# Editing a minibinder against a bacterial methylated-DNA--[protein]-cysteine S-methyltransferase

Target sequence: MIYYTGFENKTFGKIFLAKTEKGLCIVTLRQTLENFIQHLQQRFDLEITQNDQQLAPIVQQLNEYFKRRRKEFQIVIDWDCIVSSFDRKVLQKLVHVPFGQRISYQGLAQLVGKPKAARAVGNALGRNPMPIIIPCHRVVRKDGGIGGYSAGIEIKCKLLELESYQSTS

Starting minibinder: MSEESKEVMKEVERRVKEFLEEMEKEEDRRKAFRKLREFFKKLFEEFEDRLDDDQYDEFMRIYEKSLKRIYNYFQRRKR

Predicted structure:
């Protein structure tokens, strides 16, 4: 069984989430419900059912993150949904890059033990099925240039700006 | 492209073609997708370290195309 929900954010638009029994598997940004469902149907061998309550804790954490009240997610990820072992290793290392911090494509390639594979890392990030939760927006060029982003550079910029605020007490 | 990695991609393409032909004999969509995921997991584990970056990206495109092909096959047969 795959459960899904959707919600709207003023800055980031329509957000859809799906989980398996093993955990979160898909996050989409600015997609129609039709395209989201078709994407699930093309990738999974499970029944697909809307269930807002199953995903409510994750939606709450995302809303807290967007309001700058949360910097870390407490979310179980279904890593088995990522079939390529290279992509899975890249994304697993990336999960540990903290809120407000950044790593270069080369730095991430070094962390996965393939220091010459920065372009392959970039391509693996473009295939990230769970943006925001797996923070591919935190990977930037070594020279400080923003790089690319599968959901569009505007969204990457907004995520980086969100994470750059300073709280004073 | 090395001769070695060129031969790997030819082998990948051959095995994928044969596998997809077998999946189009499968009656159960969910069983076909489960077999497809297991097949590609093993194929990635066997070959991904023997490919350059461009060939690896082509391998990923083959996987995505295979998902779509099987989905479309069952959509046409079931309605």

Every structure and binding outcome here is computed rather than measured.

## Trial 1

Problem: The starting design is the template, the best binder so far. Its K68, on helix 3, only grazes target Q42. Would K68L make binding worse or better?

Solution: Neither, by prediction. Leucine also just brushes Q42, so this position probably contributes little.

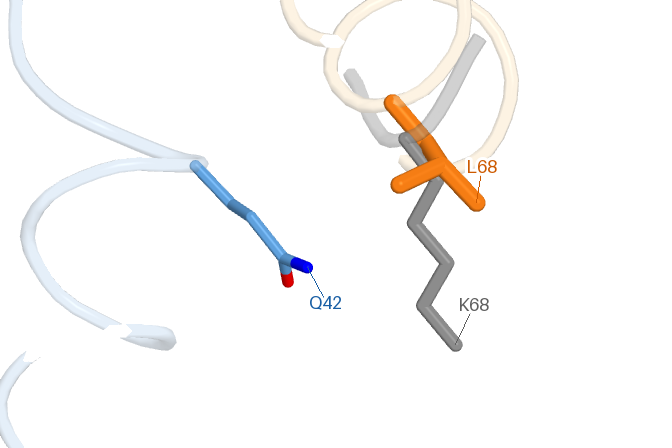
K68L beside target Q42, with the old side chain gray, the new one orange and target residues blue. Only one of the repeated predictions is pictured each time, with dashes for its possible hydrogen bonds; only those that persist from model to model count as bonds in the text.

## Trial 2

Problem: On binder helix 2, F44 packs against target V83 and S84, and D49 forms a salt bridge with target K114. Should F44T/D49Y be avoided?

Solution: Yes, predicted binding drops sharply. No reliable pose emerges. Losing the ring, the charge or both could be responsible.

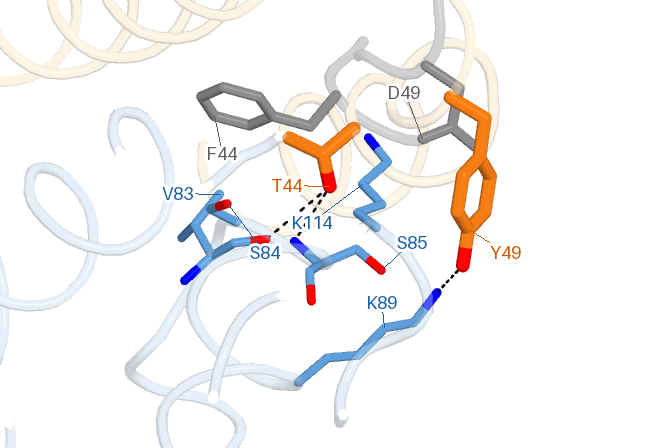
F44T/D49Y with target V83, S84 and K114.

## Trial 3

Problem: Binder R37, on helix 2, hydrogen-bonds to the backbone of target D80. How does R37E compare with the template?

Solution: It is predicted to underperform. Glutamate pairs with target R43 but cannot donate the backbone hydrogen bond, and nearby target D80 may repel it.

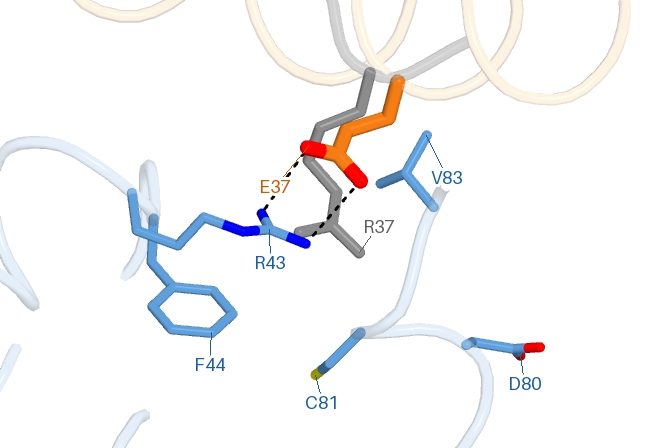
R37E with target R43, D80 and V83.

## Trial 4

Problem: Binder F33, on helix 2, rests against target Q42 and D45. Would F33L weaken or strengthen binding?

Solution: Strengthen it, the prediction says, and F33L enters the template. Leucine keeps both contacts, and binder R34 now reaches target D45. The smaller side chain may let the helix sit more snugly.

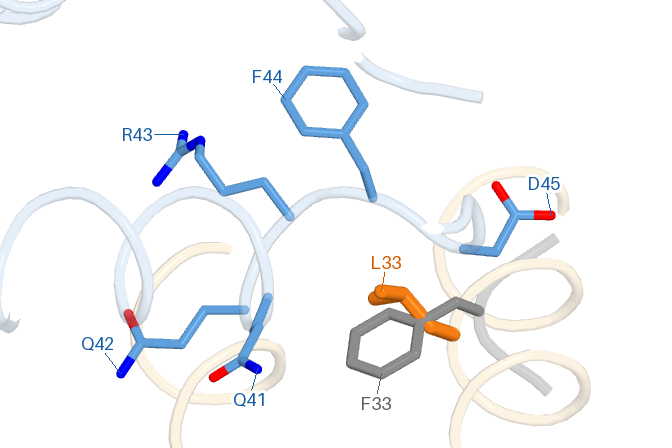
F33L with target Q42 and D45.

## Trial 5

Problem: In this template, binder R37 bonds to the backbone of target R43 and pairs with target D45. Should R37K be avoided?

Solution: Not necessarily; it is predicted to be neutral, and the template stands. Lysine keeps both interactions, suggesting that either long, positive side chain serves.

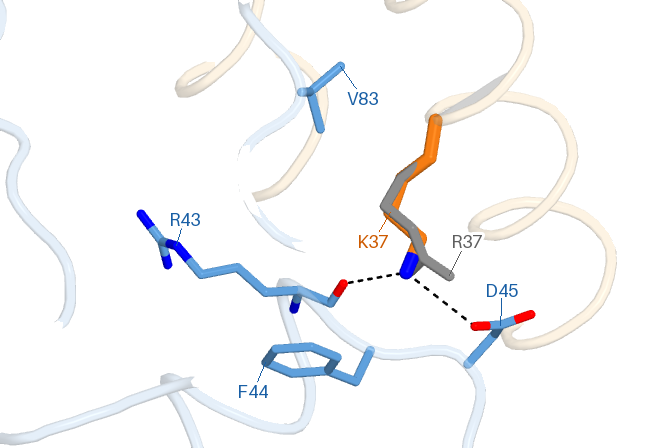
R37K with target R43 and D45.

## Trial 6

Problem: Binder R30, on helix 2, lies against target D45 and E47. How does R30K measure up?

Solution: It is predicted to match the template, which stays. Lysine touches D45 and forms a salt bridge with E47, while binder R37 loses its bridge to D45. The changes may cancel.

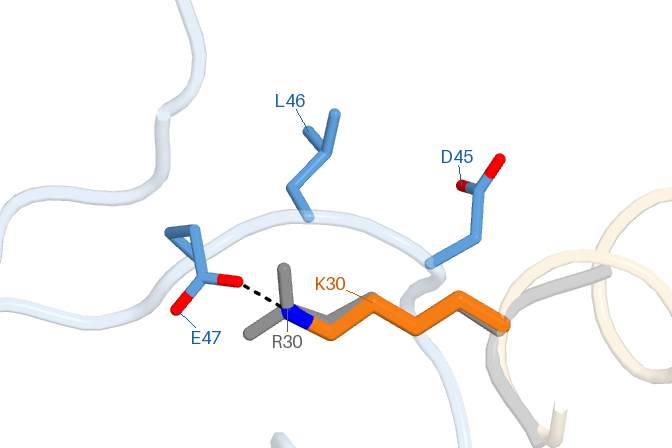
R30K with target D45 and E47.

## Trial 7

Problem: On binder helix 3, Y56 hydrogen-bonds to target S84 and D87 and packs against F86. Binder D57 bonds to target N123 and pairs with R127. Would Y56T/D57H hurt or help?

Solution: It hurts predicted binding. T56 makes no lasting contact, and H57 still touches N123 but has only a hydrogen bond to R127. Shorter reach and lost charge are both plausible causes.

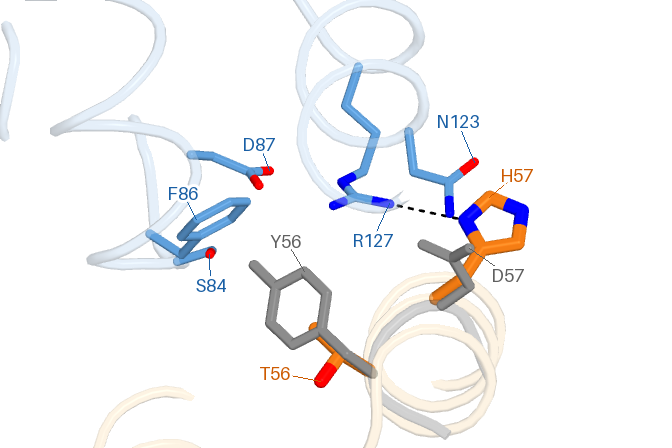
Y56T/D57H with target S84, F86, D87, N123 and R127.

## Trial 8

Problem: Binder L33 touches target Q42 and D45, and binder Y56 touches target S84, F86 and D87. Should L33F/Y56H be avoided?

Solution: Yes, modelled binding falls. F33 keeps only D45, and H56 bonds to target S84 and R127 but leaves F86. Because L33F undoes an earlier gain, histidine's share is unclear.

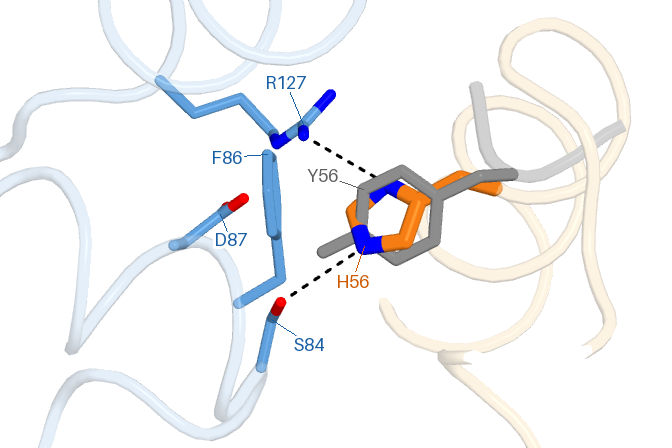
Y56H with target S84, F86, D87 and R127.

## Trial 9

Problem: Binder L33 sits against target Q42 and D45, and Y63, on binder helix 3, against target V83. How does L33Q/Y63L fare against the template?

Solution: It is predicted to fall far short. Q33 trades packing for hydrogen bonds to the backbone of target Q41 and Q42. L63 still meets V83, but binder L67 loses target R43. Either edit might loosen the fit.

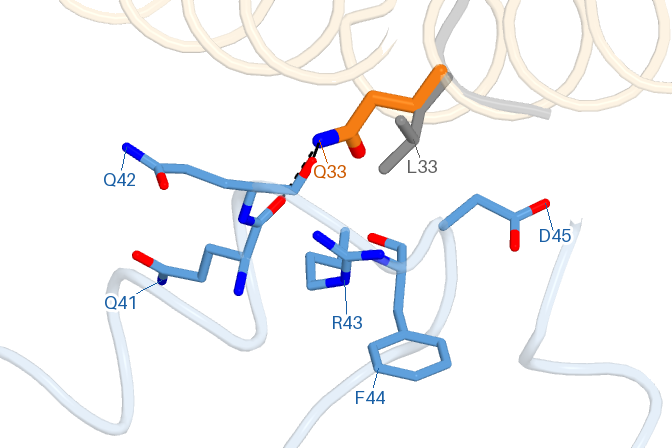
L33Q with target Q41, Q42 and D45.

## Trial 10

Problem: Binder R29, on helix 2, hydrogen-bonds to the backbone of target Q41, while binder Y63 covers target V83. Would R29Q/Y63T make binding worse or better?

Solution: Far worse, by prediction, with no trustworthy pose. Both side chains shorten and may miss their partners, but their effects cannot be separated.

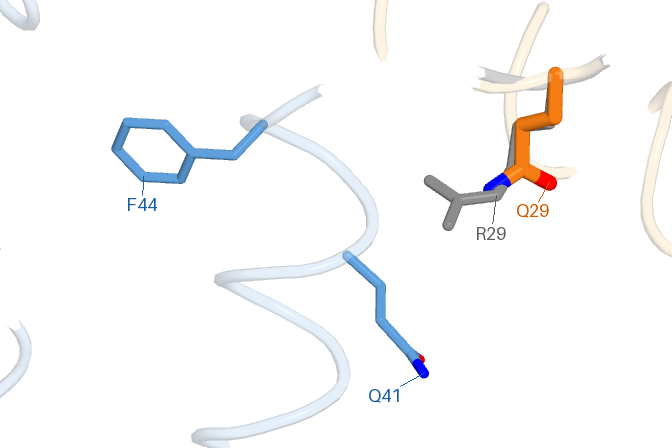
R29Q with target Q41 and F44.

## Trial 11

Problem: Binder L33 and R37 both contact target D45, and also target Q42 and R43 respectively. Should L33D/R37N be avoided?

Solution: Yes, computed binding drops steeply, and the pose is uncertain. Adding an acid and removing a positive charge beside D45 probably makes a poor electrostatic match.

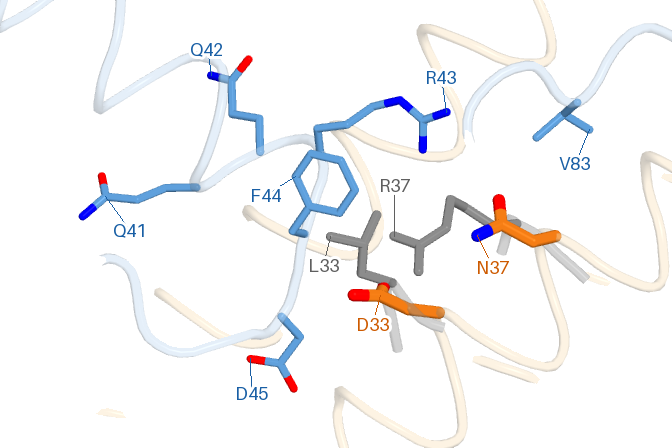
L33D/R37N with target Q42, R43 and D45.

## Trial 12

Problem: Binder M60, on helix 3, packs against target S84 and R127. How does M60Y compare with the template?

Solution: It is predicted to outperform it, and M60Y is carried forward. Tyrosine keeps both contacts, perhaps offering arginine a broader surface. Binder E48 gains salt bridges to target K89 and K114, though two hydrogen bonds elsewhere disappear.

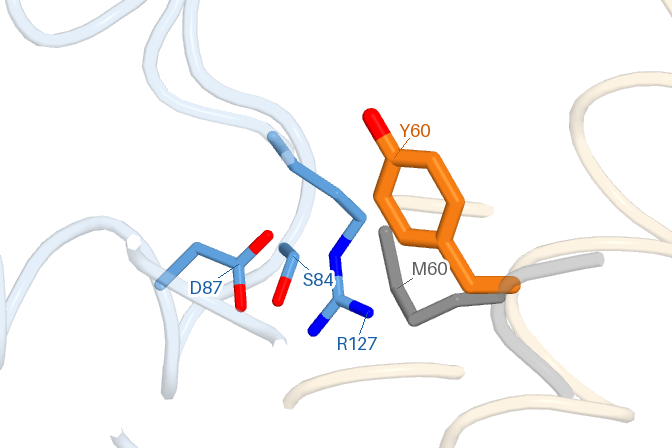
M60Y with target S84 and R127.

## Trial 13

Problem: Binder R37 bonds to the backbone of target R43. E48, on binder helix 2, bonds to target S85 and pairs with K89 and K114. Would R37Y/E48I help or hurt?

Solution: It hurts predicted binding. Y37 shifts to target D80 and V83. I48 packs against target S85, F86 and K89 but forms no salt bridges. Either lost charge could matter.

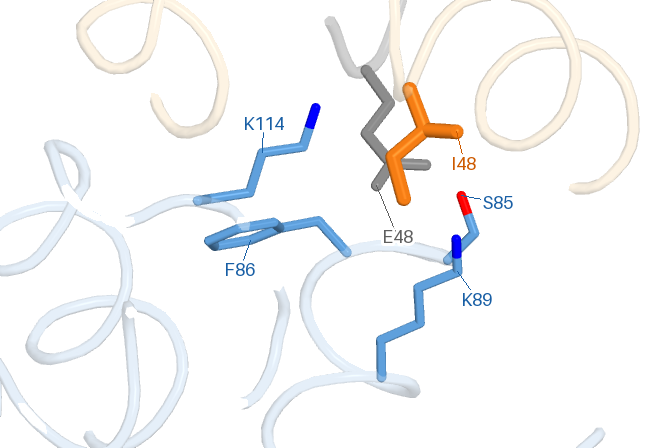
E48I with target S85, F86, K89 and K114.

## Trial 14

Problem: Binder F44 packs against target V83 and S84, and binder E48 pairs with target K89 and K114. Should F44Y/E48K be avoided?

Solution: Yes, modelled binding plunges. Y44 shifts toward target S85 and bonds to the F86 backbone, while K48 hardly reaches S85. Repulsion from the target's lysines is plausible, though tyrosine may also contribute.

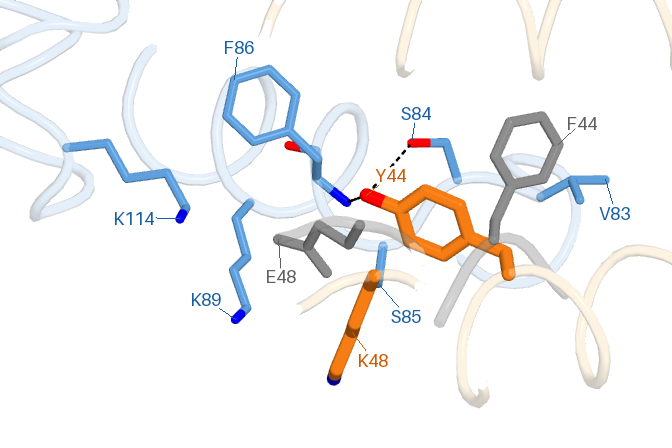
F44Y/E48K with target S85, F86, K89 and K114.

## Trial 15

Problem: Binder F44 lies over target V83 and S84. How does F44T alone compare with the template?

Solution: It is predicted to underperform. Threonine touches S84 and bonds to the backbone of target V83 and S85, but no longer packs against V83. Polar bonds apparently cannot replace the large nonpolar ring.

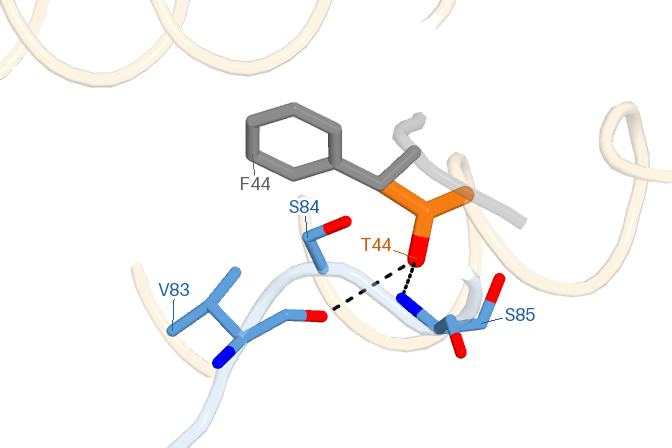
F44T with target V83, S84 and S85.

## Trial 16

Problem: Binder R30 touches target D45, and binder F44 touches target V83 and S84. Would R30H/F44H weaken or strengthen binding?

Solution: Weaken it greatly, the prediction says. H30 adds a bond to the D45 backbone, and H44 bonds to target S84 and S85 but leaves V83. The new bonds may not offset less charge at 30 and a more polar ring at 44.

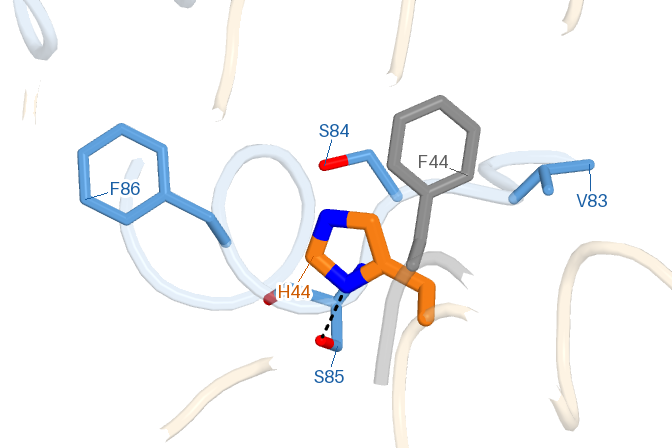
F44H with target V83, S84, S85 and F86.

## Trial 17

Problem: On binder helix 3, D53 pairs with target R119 and bonds to the A120 backbone, while Y60 packs against target S84 and R127. Should D53P/Y60M be avoided?

Solution: No, it boosts predicted binding and becomes the template. P53 rests against target A117, M60 keeps both contacts, and binder F44 now packs against target S85 and F86. This design differs from the weaker trial 4 template only by D53P, which points to proline. Its rigid ring may steady the start of the helix.

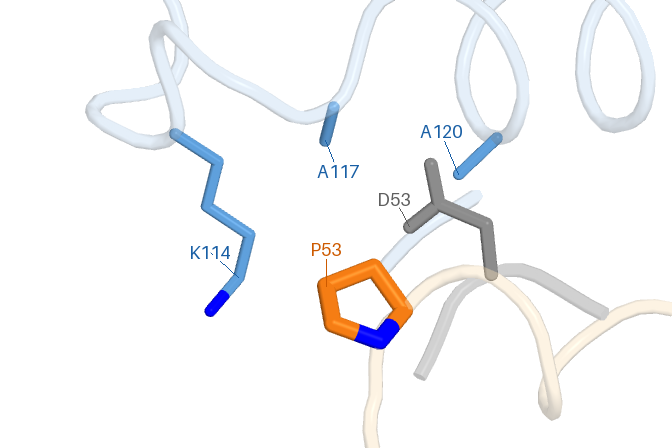
D53P with target K114, A117 and A120, the old binder laid onto the new pose.

## Trial 18

Problem: Binder R37 bonds to target R43 and D45, and binder F44 packs along target S84, S85 and F86. How does R37H/F44Q measure up?

Solution: It is predicted to trail the template. H37 keeps the R43 backbone bond but loses the D45 salt bridge. Q44 hydrogen-bonds to target V83 and S85 but leaves F86. Either loss could explain the decline.

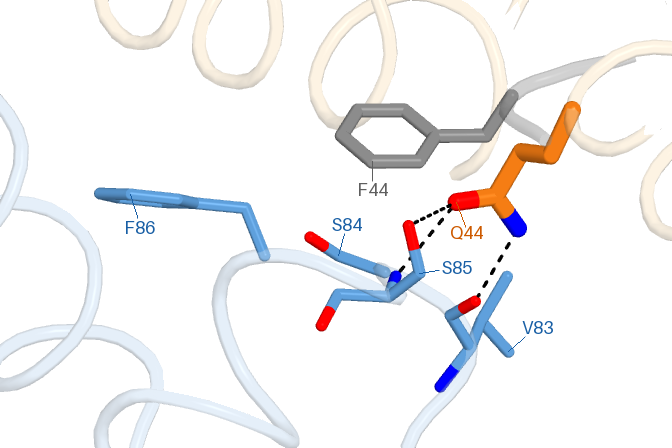
F44Q with target V83, S84, S85 and F86.

## What this target wants from a binder

The best design carries F33L/D53P. It has a confidently modelled interface and is predicted to bind far better than the start.

Final sequence: MSEESKEVMKEVERRVKEFLEEMEKEEDRRKALRKLREFFKKLFEEFEDRLDPDQYDEFMRIYEKSLKRIYNYFQRRKR

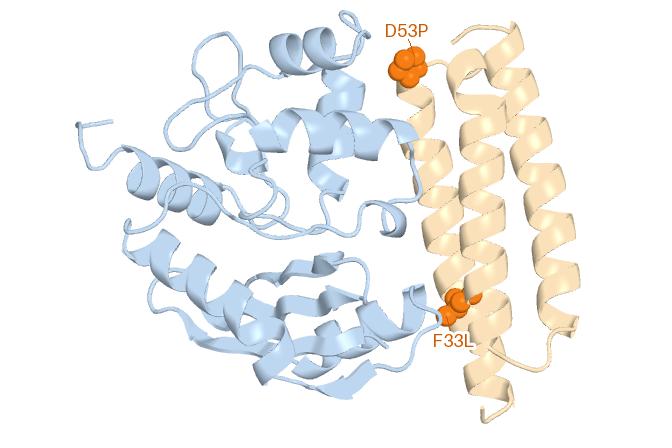
The final complex, target pale blue and binder pale orange, with side chains that differ from the start as orange spheres.

On binder helix 2, the predictions favor leucine at 33 against target Q42, and arginine or lysine at 30 and 37 beside acidic target D45 and E47. They favor phenylalanine at 44 over target S84 to F86, with glutamate at 48 facing target K89.

On binder helix 3, they favor proline at 53 against target A117. Methionine or tyrosine at 60 packs against target S84 and R127, though tyrosine's advantage is seen only without P53. Binder Y56 on target F86, D57 on target R127, Y63 on target V83 and R29 on target Q41 look worth keeping, although each changes only in paired edits.

The predictions disfavor an acid at binder position 37 and threonine at 44. Paired edits also caution against polar residues at 33, other polar residues at 44 and loss of the negative charge at 48. Extra hydrogen bonds do not appear to make up for lost packing or mismatched charge.